# Shaping a minibinder against a ferredoxin oxidoreductase subunit

The target, from the delta subunit of a bacterial 2-oxoglutarate ferredoxin oxidoreductase: MARGTVQIVVERCKACGFCVEFCPTKVLELSSAFNSKGYHPPHAVNPDKCSGCDLCGMFCPDFAIYGFRMKEAKAEAAKPEDENSAPEEASSAS

The starting design, an 87-residue minibinder: GPLPNMSVEDAFSDFWTETIMPLIKLLKKSKNKKEKREIARKAIRETVNFANYLLKEASSESERERIYILAERNFFMLYIIFKKELN

A model of the two together, with the target as the first chain:
Amino acid sequence: MARGTVQIVVERCKACGFCVEFCPTKVLELSSAFNSKGYHPPHAVNPDKCSGCDLCGMFCPDFAIYGFRMKEAKAEAAKPEDENSAPEEASSAS
Amino acid sequence: GPLPNMSVEDAFSDFWTETIMPLIKLLKKSKNKKEKREIARKAIRETVNFANYLLKEASSESERERIYILAERNFFMLYIIFKKELN
């Protein structure tokens, strides 16, 4: 399970590649997609390896990517476990 | 002008693209360490000049504080890049 996640503001990216270069766990690559300005924004190719260190954000000159620790994400998404109401699916035999 | 109507982040992003990235490309192509150091000094000087320009246009202490933070971040990024290229 990933210890962190990234948030990408696709339209700010100018494809400098620093986030890919400085990611210590090789989470990111520039994608083949284009944003509206014609740049290739990054995407997470190894999201399970993200530590949430935010080196990608610290070195992004365009403020287009941020890393977050999962503890921070869990606090925001600390929604009730009422949605885990499918125990029959979790039995995996049905 | 248009700079007072854009965020400080957007202004630094455009500055990096228009001024700093060309200097980094030039530095990487150079084989002369003396020339590389001169290009690095120019990048620092341009960053100082740009930060000072934004500080003159700033309308609040919060905006000035933001400019200082982003300028310092740019200097750190330049330090890392130049350390790699000058070794």

The site on the target combines a hydrophobic surface (F18, F22, M58, F59, P61 and F63) with charged residues (R12, K14, E21 and D62) and accessible backbone at G57 and C60. The binder meets it with two helices. Helix 1 lies against target K14, F18 and the loop from P61 to F63, while helix 3 runs past the stretch from G57 to F63 and on to F18 and E21.

Every structure and binding outcome here is computed, not measured. Substitutions always refer to the binder, and each variant is built on, and compared with, the best design so far.

1. E9→S + R73→I changes two residues that rest against target F63, with R73 also hydrogen bonding to the backbone of target G57 and C60. The variant's predicted grip is far looser than before, and the starting design stays. No reliable bound pose emerges. Isoleucine's side chain cannot donate hydrogen bonds, which is a plausible cause, though the change at position 9 may contribute.

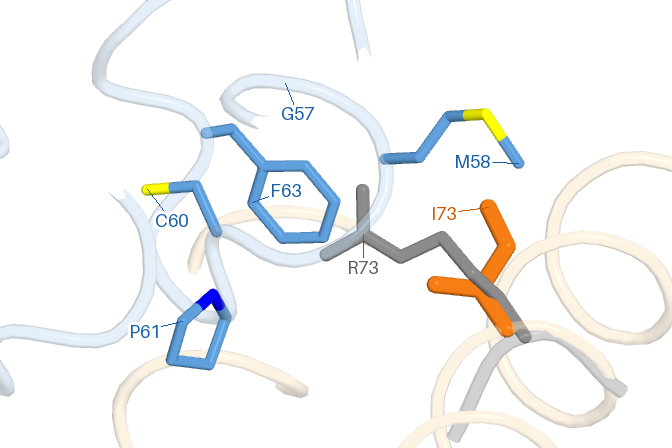
R73→I is laid onto the earlier design's pose, with the old side chain in gray, the new one in orange, and target residues including G57, C60 and F63 in blue. These views use one predicted model apiece and draw its polar contacts as dashes; the text counts only contacts that most of the models share.

2. R73→Q + I81→P replaces the same arginine, along with a helix 3 isoleucine that touches target F18. The computed verdict is strongly destabilizing for binding, so the pair is dropped. The binder cannot be placed with confidence. Glutamine is shorter than arginine and uncharged, and proline tends to disrupt helices, so either could be responsible.

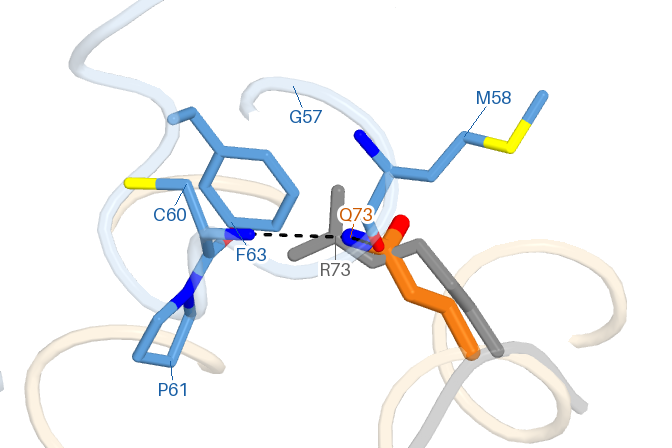
R73→Q is shown near target G57, C60 and F63.

3. L70→N + M77→Q puts polar amides at two helix 3 positions, where L70 contacts target F63 and M77 lies on target F59 and P61. This is predicted to hurt binding badly, and neither substitution is kept. There is no trustworthy pose to inspect, but amides are probably poor partners for these nonpolar rings.

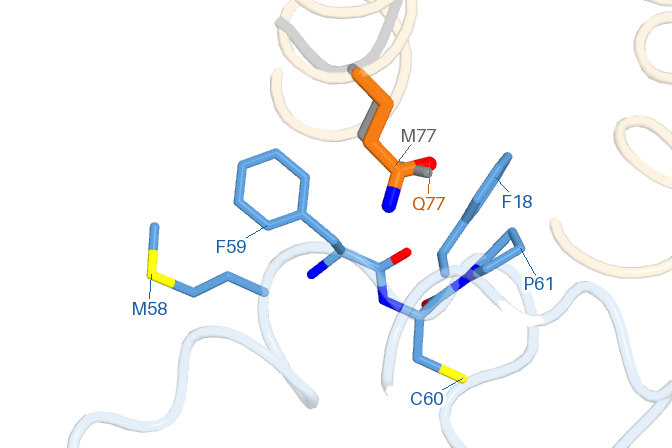
M77→Q is overlaid on the earlier design's pose beside target F18, F59 and P61.

4. D10→F + F76→E alters two residues that have no consistent contact with the target. The modelled grip is looser, and the variant is set aside. F10 settles against target R12, while E76 only grazes target F59. Placing a negative charge beside that aromatic ring may cost more than the new packing returns.

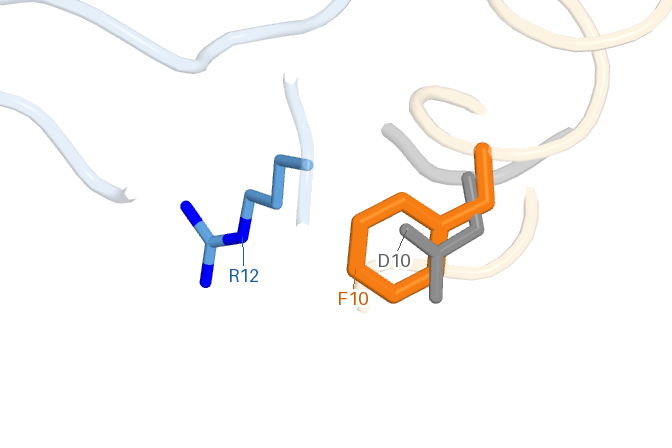
D10→F is shown with target R12.

5. W16→L + F76→V trades two aromatic residues for smaller aliphatic ones. W16 sits against target F18 and P61, and F76 has no regular partner. The prediction is a large loss of binding, so the starting design still stands. With no dependable pose, one can only infer that leucine, valine or both cover the hydrophobic surface less well than a ring does.

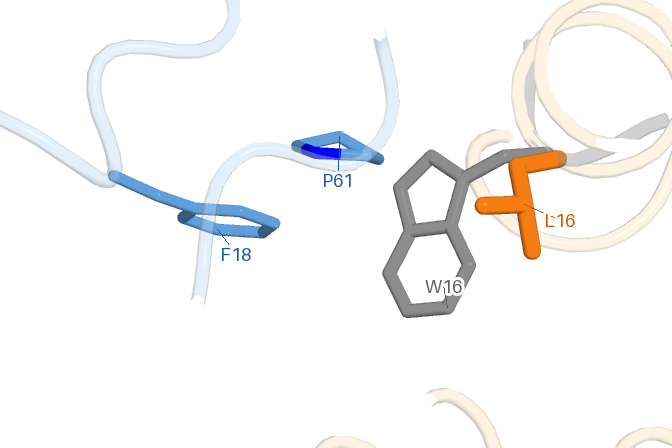
W16→L is overlaid on the earlier design's pose next to target F18 and P61.

6. K29→A + R73→K pairs a helix 1 position lacking any steady contact with the arginine that bonds to the backbone of target G57 and C60. The pair helps predicted binding and becomes the best design so far. K73 hydrogen bonds to the target C60 backbone and leans on F63, while A29 stays out of contact. Lysine preserves a positively charged donor suited to backbone carbonyls, but these contacts do not explain the gain or show which substitution provides it.

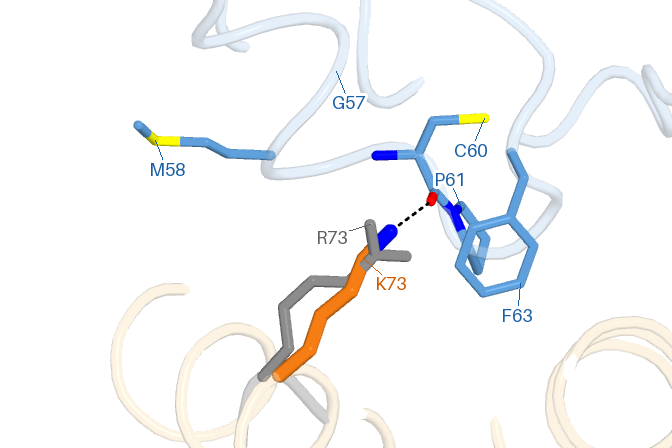
R73→K is shown with target G57, C60 and F63.

7. K73→W + F76→M replaces that backbone-bonding lysine and a phenylalanine that now rests on target F59. The expected grip is much looser, and the variant is discarded. Its bound position is uncertain. Tryptophan may be too bulky for the lysine's place and lacks its charge, while methionine gives up a ring at position 76.

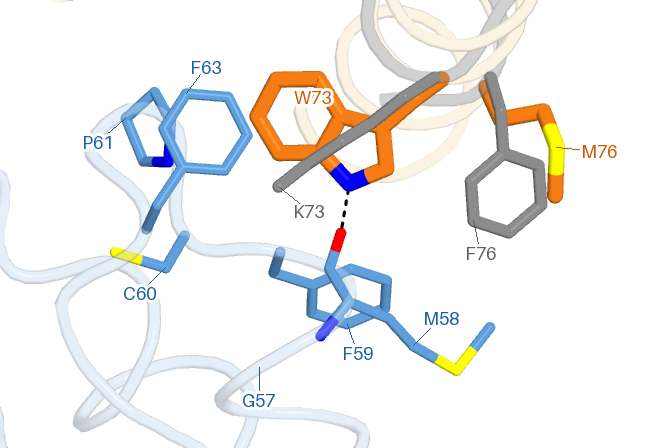
K73→W + F76→M is shown near target G57, F59, C60 and F63.

8. W16→F, on its own, shrinks the ring that touches target F18 and P61. The change is computed to stabilize binding and is carried forward. F16 keeps both partners, although binder K73 loses its packing against target F63. A compact aromatic ring probably fits this spot better. Leucine in variant 5 is smaller too, but it is not aromatic and comes with a second substitution.

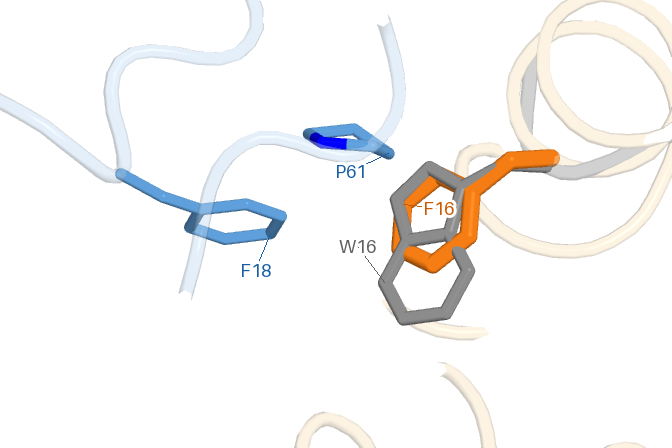
W16→F is shown beside target F18 and P61.

9. S13→T + I80→M changes a helix 1 serine that hydrogen bonds to target K14 and D62, and a helix 3 isoleucine that contacts target F22 and F59. Predicted binding suffers greatly, so both original residues stay. No convincing pose is found. Threonine keeps the hydroxyl, but its extra methyl may crowd a tight polar site, and flexible methionine may fit less snugly than isoleucine.

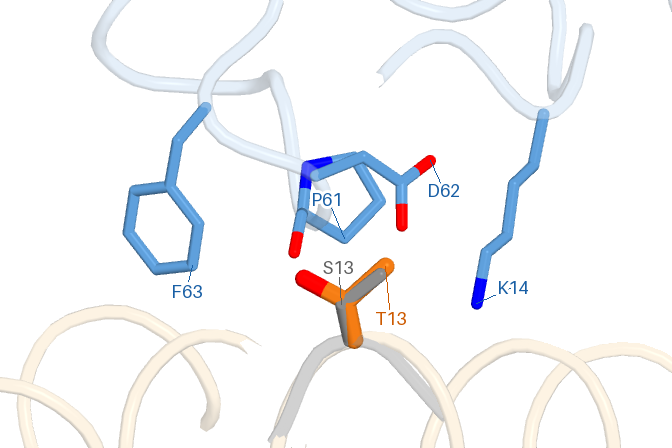
S13→T is overlaid on the earlier design's pose near target K14 and D62.

10. K73→L + I80→F replaces the lysine, now bonded to the backbone of both target G57 and C60, and the isoleucine lying on target F22 and F59. The predicted hold is far weaker, and the pair is not kept. L73 makes no lasting contact, and F80 retains only target F59. Losing the backbone hydrogen bonds is a likely cause, consistent with the other uncharged replacements at 73, though the lost contact with target F22 may matter too.

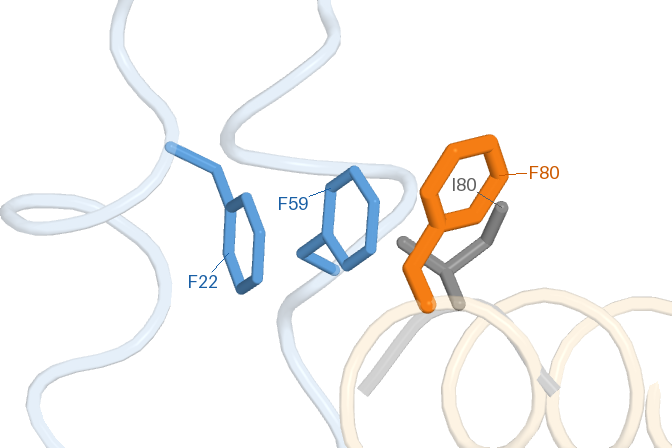
I80→F is shown with target F22 and F59.

11. S13→Y puts a large aromatic side chain in place of the serine that bonds to target K14 and D62. The modelled effect on binding is severely destabilizing, and serine stays. Although no pose can be trusted, this time the loss belongs to a single substitution. Tyrosine holds its hydroxyl much farther from the helix, and there is probably no room for its ring.

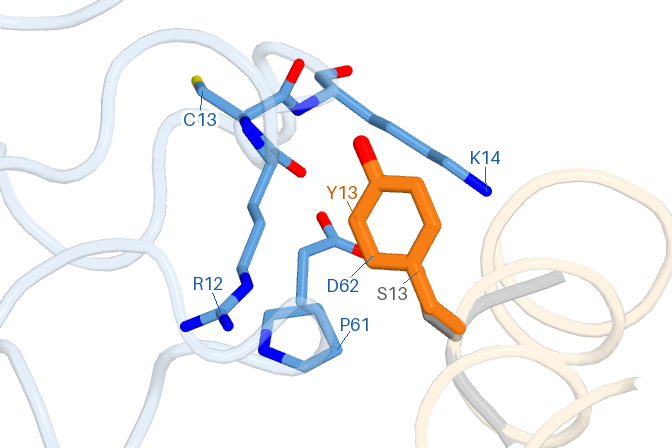
S13→Y is overlaid on the earlier design's pose among target R12, K14, P61 and D62.

12. F76→W enlarges the ring that sits on target F59. It neither clearly helps nor hurts predicted binding, so phenylalanine remains. W76 reaches target M58 as well as F59. The position seems to have space for a larger aromatic residue, but touching more of the target brings no evident benefit.

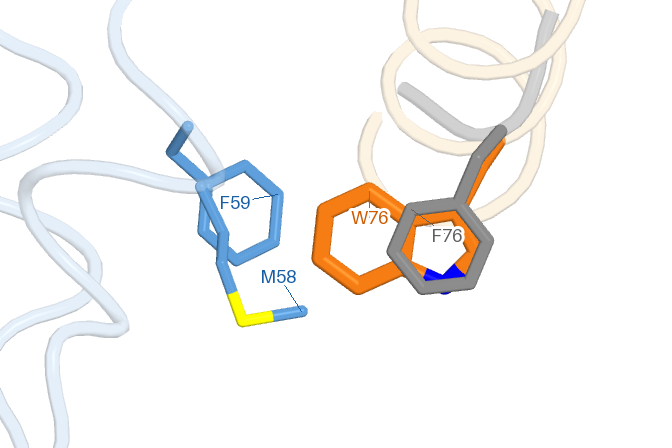
F76→W is shown against target M58 and F59.

13. T19→H + K28→R alters two helix 1 residues: T19 has no stable contact, and K28 only brushes target E21. The computed grip is tighter, making this the best design so far. R28 forms a salt bridge with target E21, while H19 finds no partner. Elsewhere, binder T17 gains a hydrogen bond to target K14, K73 regains target F63, and F76 reaches target M58. Arginine's long reach and paired donors suit a carboxylate and may explain the gain, but neither substitution is tested alone.

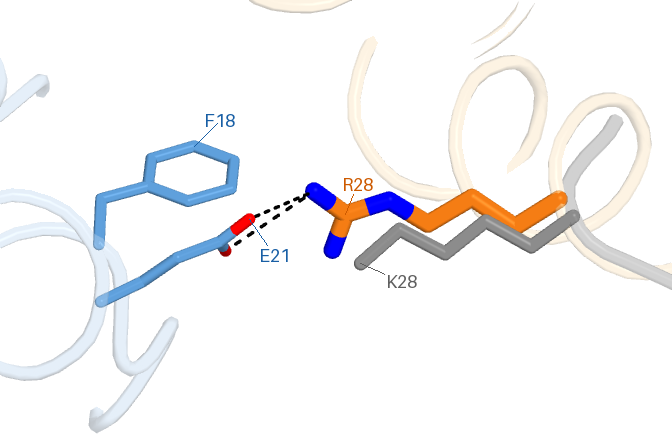
K28→R is shown with target F18 and E21.

14. T17→S removes a methyl group from a threonine that both packs against and hydrogen bonds to target K14. The prediction is roughly neutral for binding, and threonine is retained. S17 keeps the hydrogen bond and loses the packing, which suggests that the hydroxyl is the more useful part.

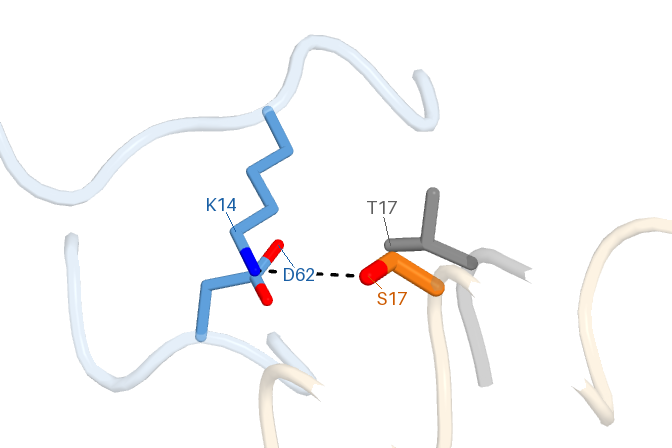
T17→S is shown near target K14 and D62.

15. N74→H changes a helix 3 asparagine with no persistent target contact. It hurts modelled binding and is not adopted. H74 packs against target P61 and hydrogen bonds to its backbone, and binder I24 picks up target F18. However, T17 loses its bond to target K14, and I80 loses target F22. The histidine may shift the binder enough to trade established contacts for less useful ones.

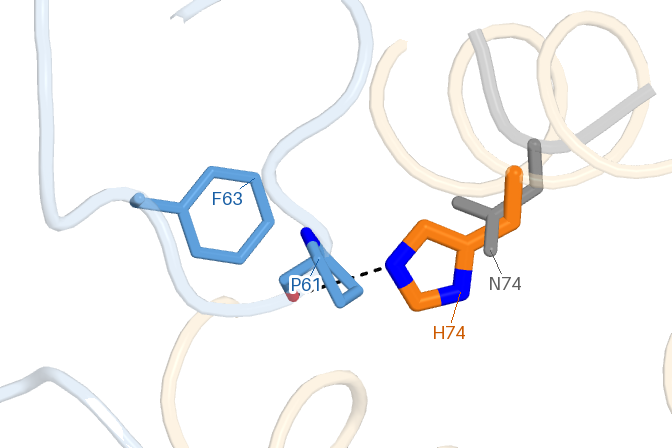
N74→H is shown beside target P61 and F63.

16. E9→I + T17→N replaces the glutamate resting on target F63 and the threonine bonded to target K14. The predicted grip is looser, so the best design so far is unchanged. I9 still touches target F63, but N17 bonds to target D62 instead of K14. Binder S13 also loses its bond to target K14, and I80 parts from target F22. A weakened network around that lysine is a plausible cause, though I9 cannot be ruled out.

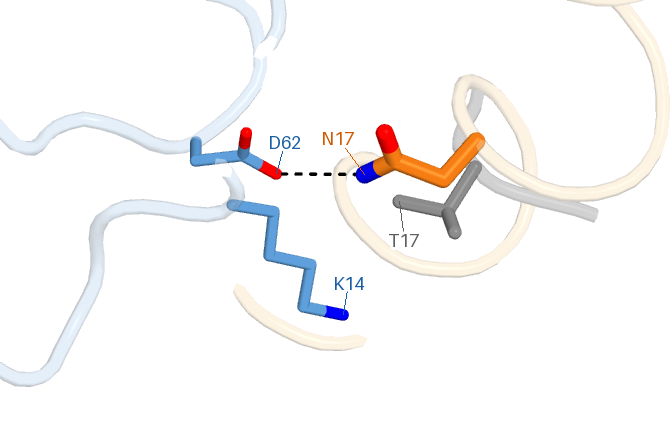
T17→N is shown with target K14 and D62.

The best design overall is variant 13, which carries W16→F + T19→H + K28→R + K29→A + R73→K. It is predicted to bind far better than the starting design, and its interface is modelled with confidence.

Its sequence: GPLPNMSVEDAFSDFFTEHIMPLIKLLRASKNKKEKREIARKAIRETVNFANYLLKEASSESERERIYILAEKNFFMLYIIFKKELN

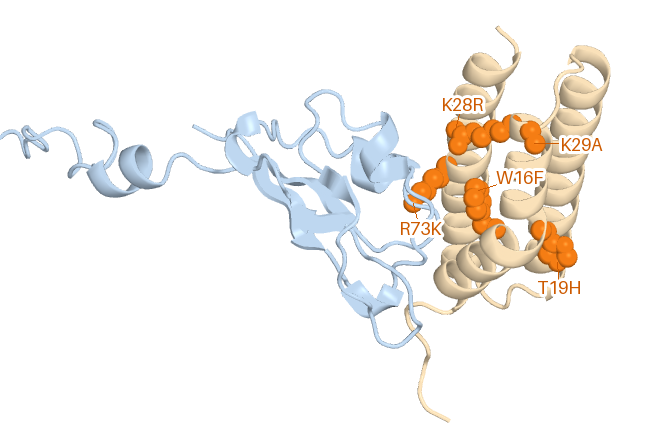
The final complex is shown with the target in pale blue, the binder in pale orange, and the side chains that differ from the start as orange spheres.

Against this target, the predictions favor a hydrophobic center held in place by polar contacts. Binder F16, M21, M77 and I81 gather around target F18, while F76, M77 and I80 cover target F59, and L70 meets target F63. Phenylalanine is preferred to tryptophan at binder position 16, whereas either ring serves at 76.

Around that center, they favor a positively charged donor at binder position 73 for the target backbone at G57 and C60, with lysine in the best design. Small hydroxyl-bearing residues (serine at 13, threonine or serine at 17) join binder D14 in holding target K14. Salt bridges complete the interface, from binder R28 and K84 to target E21 and from binder D10 to target R12.

The predictions argue most directly against a bulky ring at binder position 13 and histidine at 74. With less certainty, because the substitutions come in pairs, they also disfavor uncharged residues at 73, polar residues at 70, 76 and 77, loss of the rings at 16 and 76, asparagine at 17, replacing I80, and proline in helix 3. A new contact is not enough to improve predicted binding, especially when it comes at the expense of those with target K14 and F22.